# A nanobody against TusB: side chains at the interface

Target, sulfurtransferase complex subunit TusB from Zhongshania (possibly a single domain): MRLHILNSPESLSRCQSLLVETDSLIFIEDAAVLACRQLSGVNADISLYALDDDLKRRGIIAASNVNAVTMEEFVDLCAEHSQCLSW

Starting nanobody (VHH): QVKLQESGGGLVQPGGSLRLSCASSVPVSSFFFMGWYRQAPGKQRELVAGILSGGSTSYADSVKGRFTISRDDAKNTVFLQMNSLTTEDTAVYYCNAVGFVGDKYGRYWGQGTQVTVSS

Modelled complex:
Amino acid sequence: MRLHILNSPESLSRCQSLLVETDSLIFIEDAAVLACRQLSGVNADISLYALDDDLKRRGIIAASNVNAVTMEEFVDLCAEHSQCLSW
Amino acid sequence: QVKLQESGGGLVQPGGSLRLSCASSVPVSSFFFMGWYRQAPGKQRELVAGILSGGSTSYADSVKGRFTISRDDAKNTVFLQMNSLTTEDTAVYYCNAVGFVGDKYGRYWGQGTQVTVSS
Repeated sequence: MRLHILNSPESLSRCQSLLVETDSLIFIEDAAVLACRQLSGVNADISLYALDDDLKRRGIIAASNVNAVTMEEFVDLCAEHSQCLSW
Repeated sequence: QVKLQESGGGLVQPGGSLRLSCASSVPVSSFFFMGWYRQAPGKQRELVAGILSGGSTSYADSVKGRFTISRDDAKNTVFLQMNSLTTEDTAVYYCNAVGFVGDKYGRYWGQGTQVTVSS
């Protein structure tokens, strides 16, 4: 299982063709804007996360299918996945 | 081999300050996350302060306004400035980094440095 770390809105287009159903996405920094959008072409089985500090900093309310996580939870997610990829 | 070496711990009176350092044997730019955890006796290890590669920081509520994490890429070092210390800050402090070094993804820990706040 892989965790894809997205730090800009454009990060999704760079990794989207590589996503498989067991993957997860986390939105950090400027990618937090993706947490309130419908993500066309992303399999519904893919787990979605966003860094809560980045959501709050930007005034974003995440969609119900996006799990807001603390920085400590983010680091634990990275440790739980067999691979992490930054985009 | 990634090595993280903490320094700067010790005994300090309440209200005092300490500055912890974490020197890395590899460029700190290799890590997307670096941070300081602490563990007091009988308690679980908790994140105290973290910094992402983009510069975003996060702090535990108990230390906000008193502690500052910073990163110096030229020195390959992450710092924790701890001000207005109380006895509740007594713990072993561990440096932690997460990221790729070469072709290996990993979470790396230092050995820990003791901070004791006592009158």

The site on TusB centered on a hydrophobic patch formed by helical Met71, Phe74, Val75 and Cys78, together with Ile5 from a strand. Acidic Glu29, Asp53 and Asp54 bordered it, as did the strand running from Gln83 to Ser86. The nanobody covered the patch with Phe32 and Phe33 of CDR1, framework Leu47 and Leu52 of CDR2, while CDR3 lay against the target's Cys78 and Cys84. Numbering runs sequentially along each chain, without an antibody scheme.

All structures and all gains, losses and unchanged outcomes were computed, not measured. Each trial altered the baseline, the best nanobody up to that point.

## The hydrophobic patch and its rim

Trial 1 combined F32W in CDR1 with G54D in CDR2 and was expected to reduce affinity greatly. Phe32 had rested on the target's Ile5, Phe74 and Cys78, and Gly54 had grazed its Glu29. The variant could not be placed reliably on TusB. Tryptophan may have crowded the patch, or aspartate may have been repelled by Glu29.

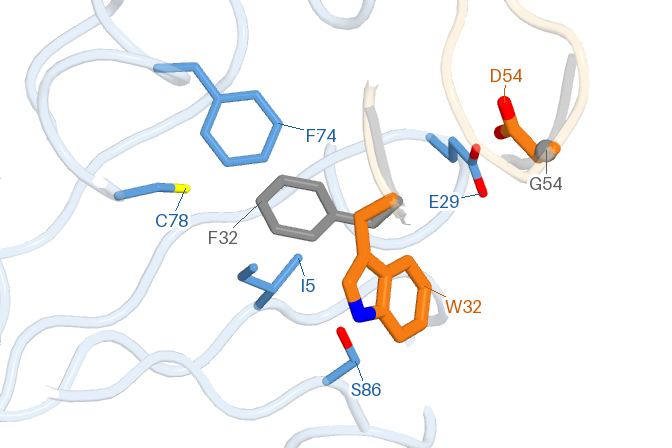
F32W and G54D overlaid on the baseline pose near target Ile5, Glu29 and Phe74, with old side chains gray, new ones orange and target residues blue. Dashes in these pictures mark polar contacts in a single prediction; the text goes by what most predictions agree on, which may be fewer bonds.

In trial 2, F100L and R107F, both in CDR3, were expected to enhance affinity. Leu100 gave up the phenylalanine's contact with target Cys84. Position 107 traded a salt bridge to target Asp76 for packing against Cys78 and Ala79, and the nanobody's Leu52 gained contact with target Ile28 and Glu29. Covering nonpolar surface may have been worth more than the ion pair, although neither substitution was tested alone. Both entered the baseline.

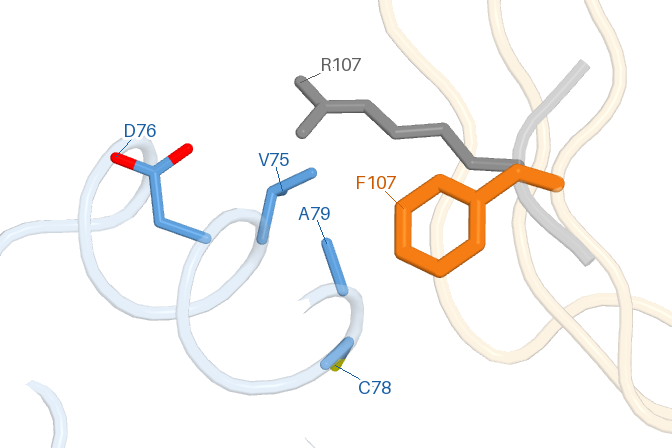
R107F beside target Val75, Asp76, Cys78 and Ala79.

## CDR2 and the acidic border

A large reduction in affinity was expected from L52R with G54D in trial 3. Leu52 had nestled among the target's Ile28, Glu29, Met71 and Phe74, while the Gly54 backbone hydrogen-bonded to Glu29. No dependable binding mode emerged. Despite the nearby acids, arginine probably suited this largely nonpolar niche poorly, but G54D had also accompanied the loss in trial 1.

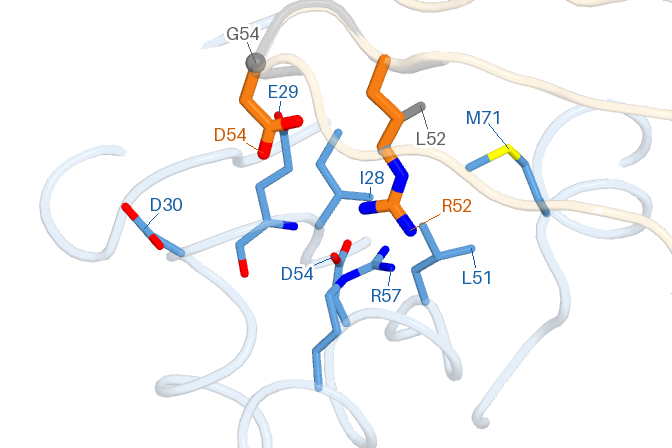
L52R and G54D overlaid on the baseline pose near target Ile28, Glu29 and Met71.

Trial 4 paired S58R in CDR2 with F107T and was also expected to reduce affinity sharply. Ser58 had hydrogen-bonded to target Asp53 and touched Met71, and Phe107 had covered Cys78 and Ala79. The variant's position was uncertain. Arginine might complement Asp53 in charge yet be too long for the space, while threonine offered less nonpolar surface than phenylalanine.

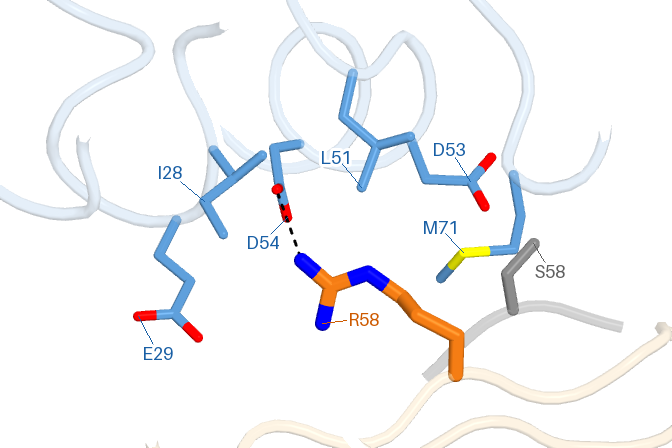
S58R near target Asp53, Asp54 and Met71.

For L52Q with F107P, in trial 5, the expectation was a severe reduction in affinity. These substitutions replaced the leucine on target Met71 and Phe74 and the ring on Cys78 and Ala79, leaving no credible docked arrangement. Glutamine would bring a polar amide into hydrophobic surroundings, and proline would constrain the CDR3 backbone; either could have been responsible.

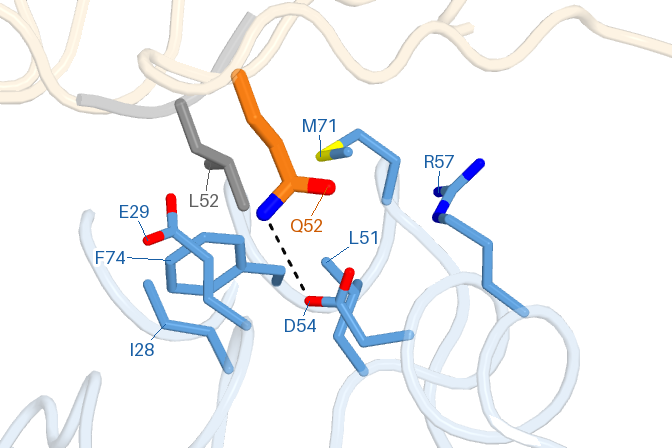
L52Q among target Ile28, Glu29, Met71 and Phe74.

Trial 6 introduced I51F and S53K into CDR2 and was expected to reduce affinity substantially. Ile51 had only brushed target Met71, as Ser53 had Asn7 and Glu29. With the variant's placement unresolved, such light contacts explained little. The larger side chains may have disturbed the shape of the loop.

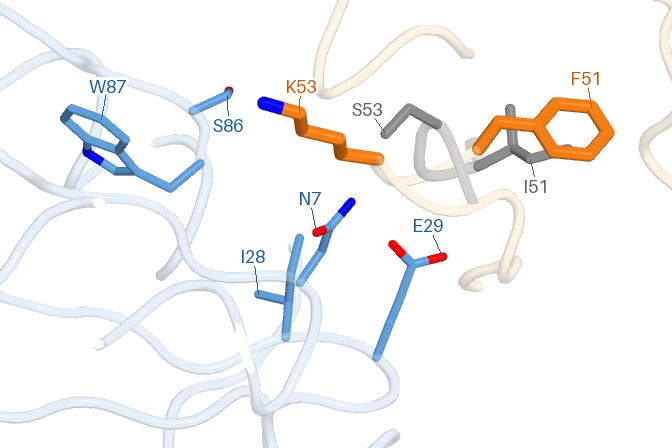
I51F and S53K overlaid on the baseline pose near target Asn7, Ile28 and Glu29.

## Contacts across the three loops

K104R, the CDR3 substitution of trial 7, was expected to leave affinity essentially unchanged. Neither lysine nor arginine made lasting contact with TusB, and the exchange preserved the positive charge. The baseline kept Lys104.

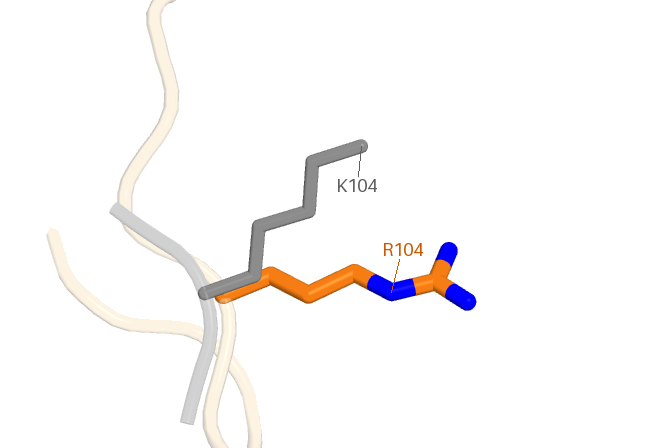
K104R, with no target residue close enough to be drawn.

In trial 8, F32D was expected to reduce affinity drastically. The phenylalanine had lain against target Ile5, Phe74, Cys78 and Cys84; aspartate lost that packing and hydrogen-bonded to Ser86 instead. The new bond probably could not repay the cost of uncovering nonpolar surface and bringing a charge beside it.

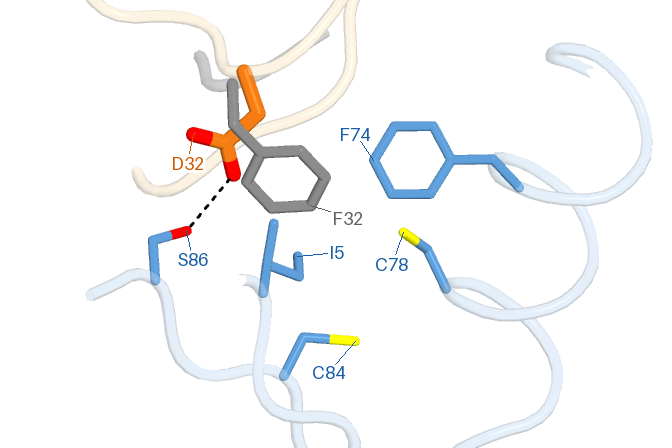
F32D near target Ile5, Phe74, Cys78, Cys84 and Ser86.

Affinity was expected to fall steeply with S56Y in trial 9. Ser56 of CDR2 had sat against target Glu29, hydrogen-bonding through both backbone and side chain, whereas the tyrosine variant had no well-defined pose. Tyrosine also carries a hydroxyl, but at the far end of a bulky ring, where it presumably could not reproduce serine's close fit.

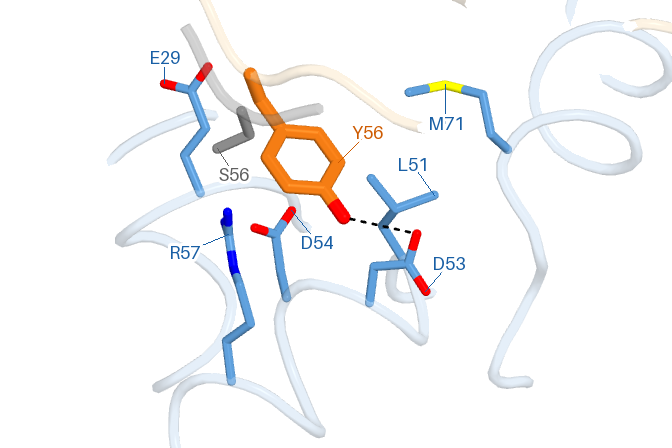
S56Y near target Glu29, Asp53, Asp54 and Arg57.

Trial 10 tested S58Q, which was expected to reduce affinity. Glutamine retained the serine's hydrogen bond to target Asp53 and its contact with Met71, and added packing on Asp53 and a bond to the Met71 backbone. The richer contacts did not account for the loss. Fitting a longer, flexible side chain here may have cost more than it returned.

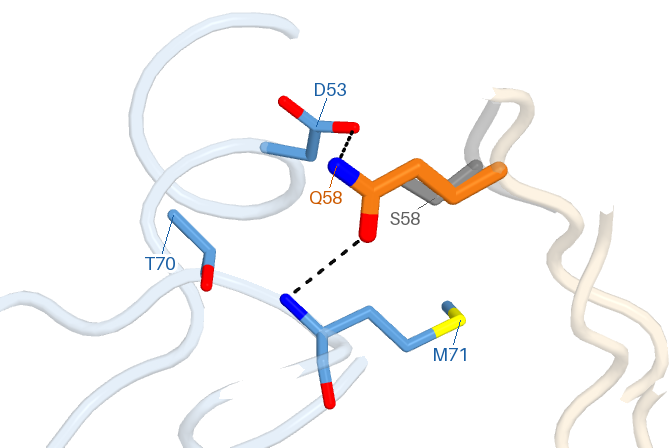
S58Q beside target Asp53, Thr70 and Met71.

Little change in affinity was expected from F107L in trial 11. Leucine still touched target Ala79 but no longer Cys78, which the nanobody's Val98 now contacted. That compensation suggested an aromatic ring was not essential, though Phe107 stayed in the baseline.

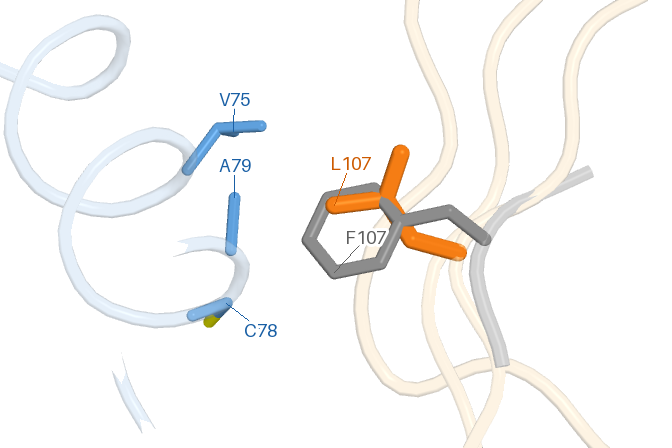
F107L beside target Val75, Cys78 and Ala79.

Trial 12 joined G50I in CDR2 to F107I and was expected to reduce affinity greatly. Gly50 had just reached target Met71, and Phe107 had lain on Cys78 and Ala79; the variant found no convincing placement. Since leucine was tolerated at 107, crowding at position 50 seemed the likelier cause, although isoleucine's branching near the backbone could also have mattered at 107.

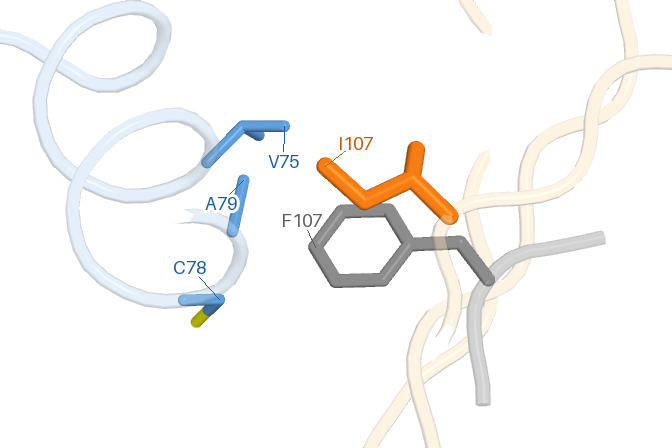
F107I near target Val75, Cys78 and Ala79.

## Around Met71, Phe74 and Cys78

S58G and the CDR3 substitution Y105Q, together in trial 13, were expected to enhance affinity. Glycine gave up the serine's hydrogen bond and only skimmed target Asp53 and Met71, while the nanobody's Ser56 gained a bond to target Asp54. Gln105 kept the tyrosine's bond to the target's Cys78 backbone and its contact with Cys84, but lost the packing on Cys78. Smaller residues may have let the loops settle better, though their separate contributions were unknown. Both were carried forward.

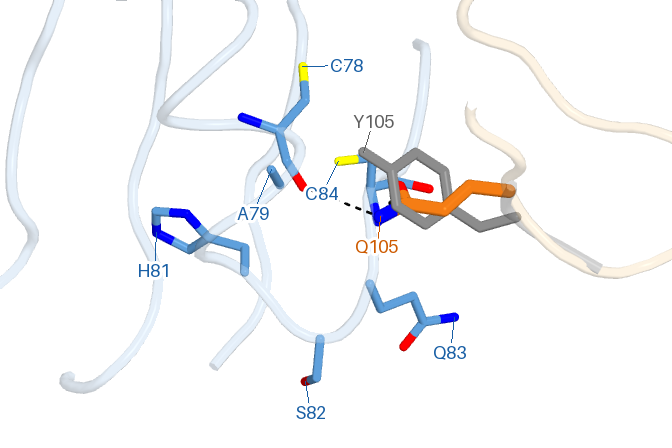
Y105Q beside target Cys78, His81, Gln83 and Cys84.

In trial 14, G50V with L52V was expected to bring a major reduction in affinity. Valine added bulk where Gly50 approached target Met71, and shortened the side chain with which Leu52 reached Ile28, Glu29, Met71 and Phe74. The complex could not be modelled with confidence. Both residues were hydrophobic, so a mismatch of shape was the plausible explanation.

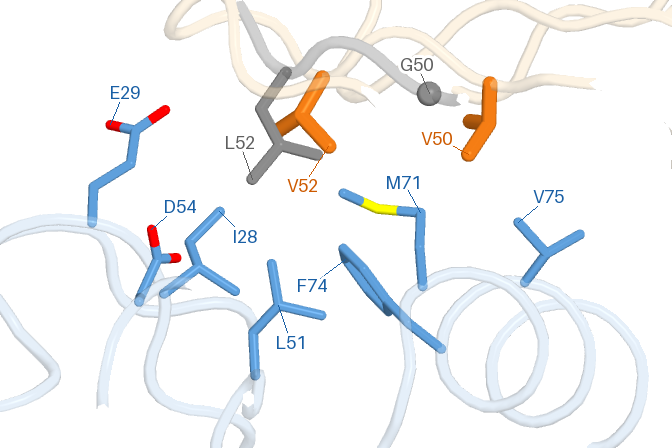
G50V and L52V near target Ile28, Glu29, Met71 and Phe74.

Trial 15 made the substitution F32L, which was expected to enhance affinity greatly. Leucine kept the ring's contacts with target Ile5 and Phe74 and released Cys78. Elsewhere, the nanobody's Gly55 lost a backbone hydrogen bond to target Glu29, but Ser56 gained a bond to that residue, Leu100 met target Ser86, and Asp103 bonded to target Gln83. A smaller side chain that remained nonpolar, unlike aspartate, apparently allowed better seating across the interface. Leu32 joined the baseline.

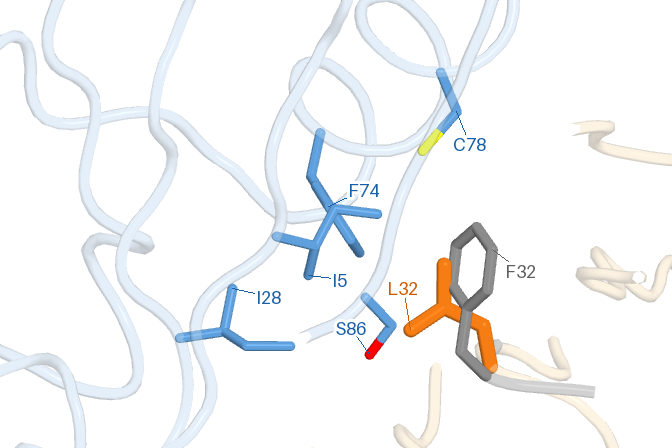
F32L among target Ile5, Ile28, Phe74 and Cys78.

## CDR3 and the Cys84 strand

The CDR3 pair G99Q and K104R, in trial 16, was expected to have little effect on affinity. Position 99 had no persistent target contact with either residue, and arginine, like lysine, only grazed target Cys84. Both positions seemed peripheral to recognition, and the baseline stood.

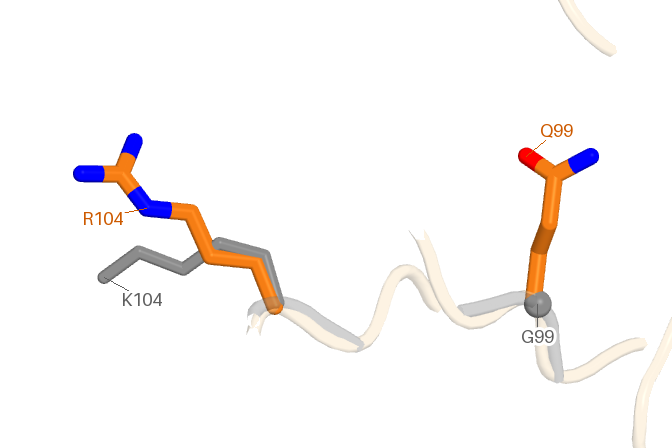
G99Q and K104R, with no target residue near enough to be drawn.

Trial 17 combined G99Q with Q105A and was likewise expected to leave affinity about the same. Gln99 again stayed clear of TusB. In the baseline, Gln105 now hydrogen-bonded to the backbone of target Cys78, His81 and Cys84 and packed against Gln83 and Cys84; alanine kept only the Cys84 packing. Those bonds may have done little more than repay the removal of water from the amide. Neither substitution was retained.

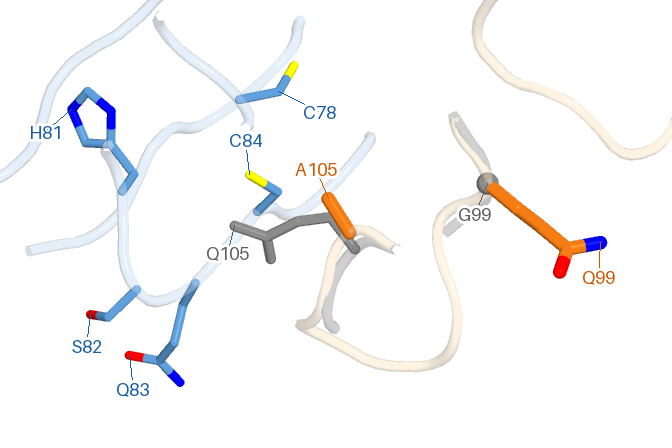
G99Q and Q105A, with target Cys78, His81, Gln83 and Cys84.

With Q105N in trial 18, a large reduction in affinity was expected. Asparagine retained only the bond to the target's Cys78 backbone and the packing on Cys84. The nanobody's Ser56 and Asp103 lost hydrogen bonds to target Glu29 and Gln83, respectively, while Gly55 regained its bond to Glu29 and Leu100 touched Cys84. Because alanine had been tolerated, missing bonds at 105 were an insufficient explanation. The shorter amide may have been poorly satisfied, or may have shifted the whole interface.

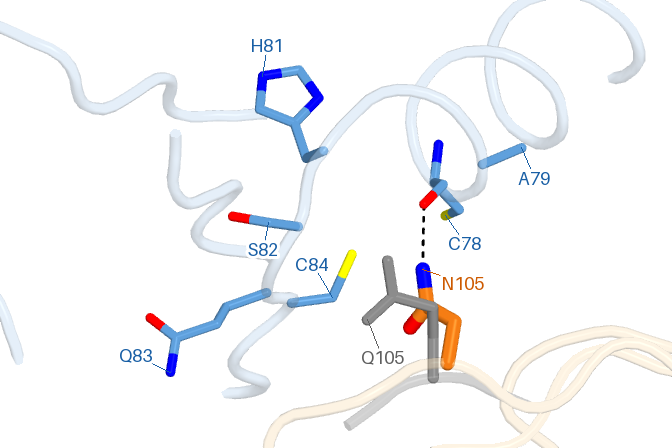
Q105N beside target Cys78, His81, Gln83 and Cys84.

## What TusB wants from a binder

The best design came from trial 15 and carried F32L, S58G, F100L, Y105Q and R107F. Its interface was modelled with confidence, and its affinity was expected to be far higher than that of the starting nanobody.

Final nanobody: QVKLQESGGGLVQPGGSLRLSCASSVPVSSFLFMGWYRQAPGKQRELVAGILSGGSTGYADSVKGRFTISRDDAKNTVFLQMNSLTTEDTAVYYCNAVGLVGDKQGFYWGQGTQVTVSS

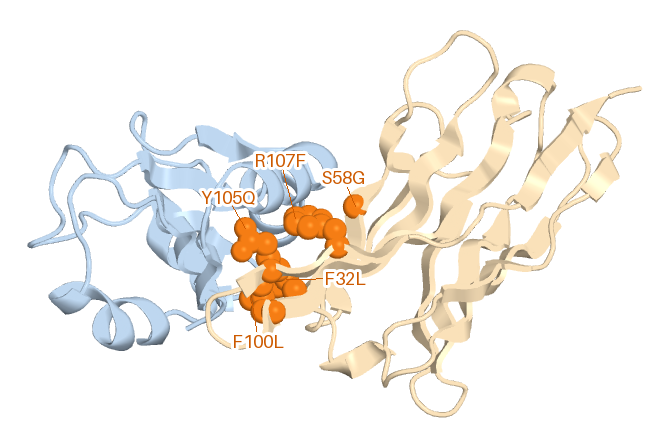
The final complex, with TusB pale blue, the nanobody pale orange and side chains that differ from the start as orange spheres.

The predictions favored nonpolar side chains of fitting size over the target's hydrophobic patch: leucine at nanobody position 32 against Ile5 and Phe74, leucine at 52 against Ile28, Met71 and Phe74, and phenylalanine or leucine at 107 by Ala79. The nanobody's Phe33 and Leu47 completed the cover of Met71 but were never varied.

Along the acidic border, they favored a compact CDR2, with serine at 56 bonding to target Glu29 and small residues at 50, 54 and 58. In CDR3, Leu100, Asp103 and Gln105 engaged the target strand from Gln83 to Ser86. Position 105 also accepted alanine, and 99 and 104 tolerated the changes tried.

The clearest things to avoid were aspartate at 32, tyrosine at 56, glutamine at 58 and asparagine at 105. Paired substitutions also argued, less directly, against replacing Leu52 or adding bulk or charge to CDR2. Throughout, predicted affinity appeared to depend more on fit than on extra hydrogen bonds.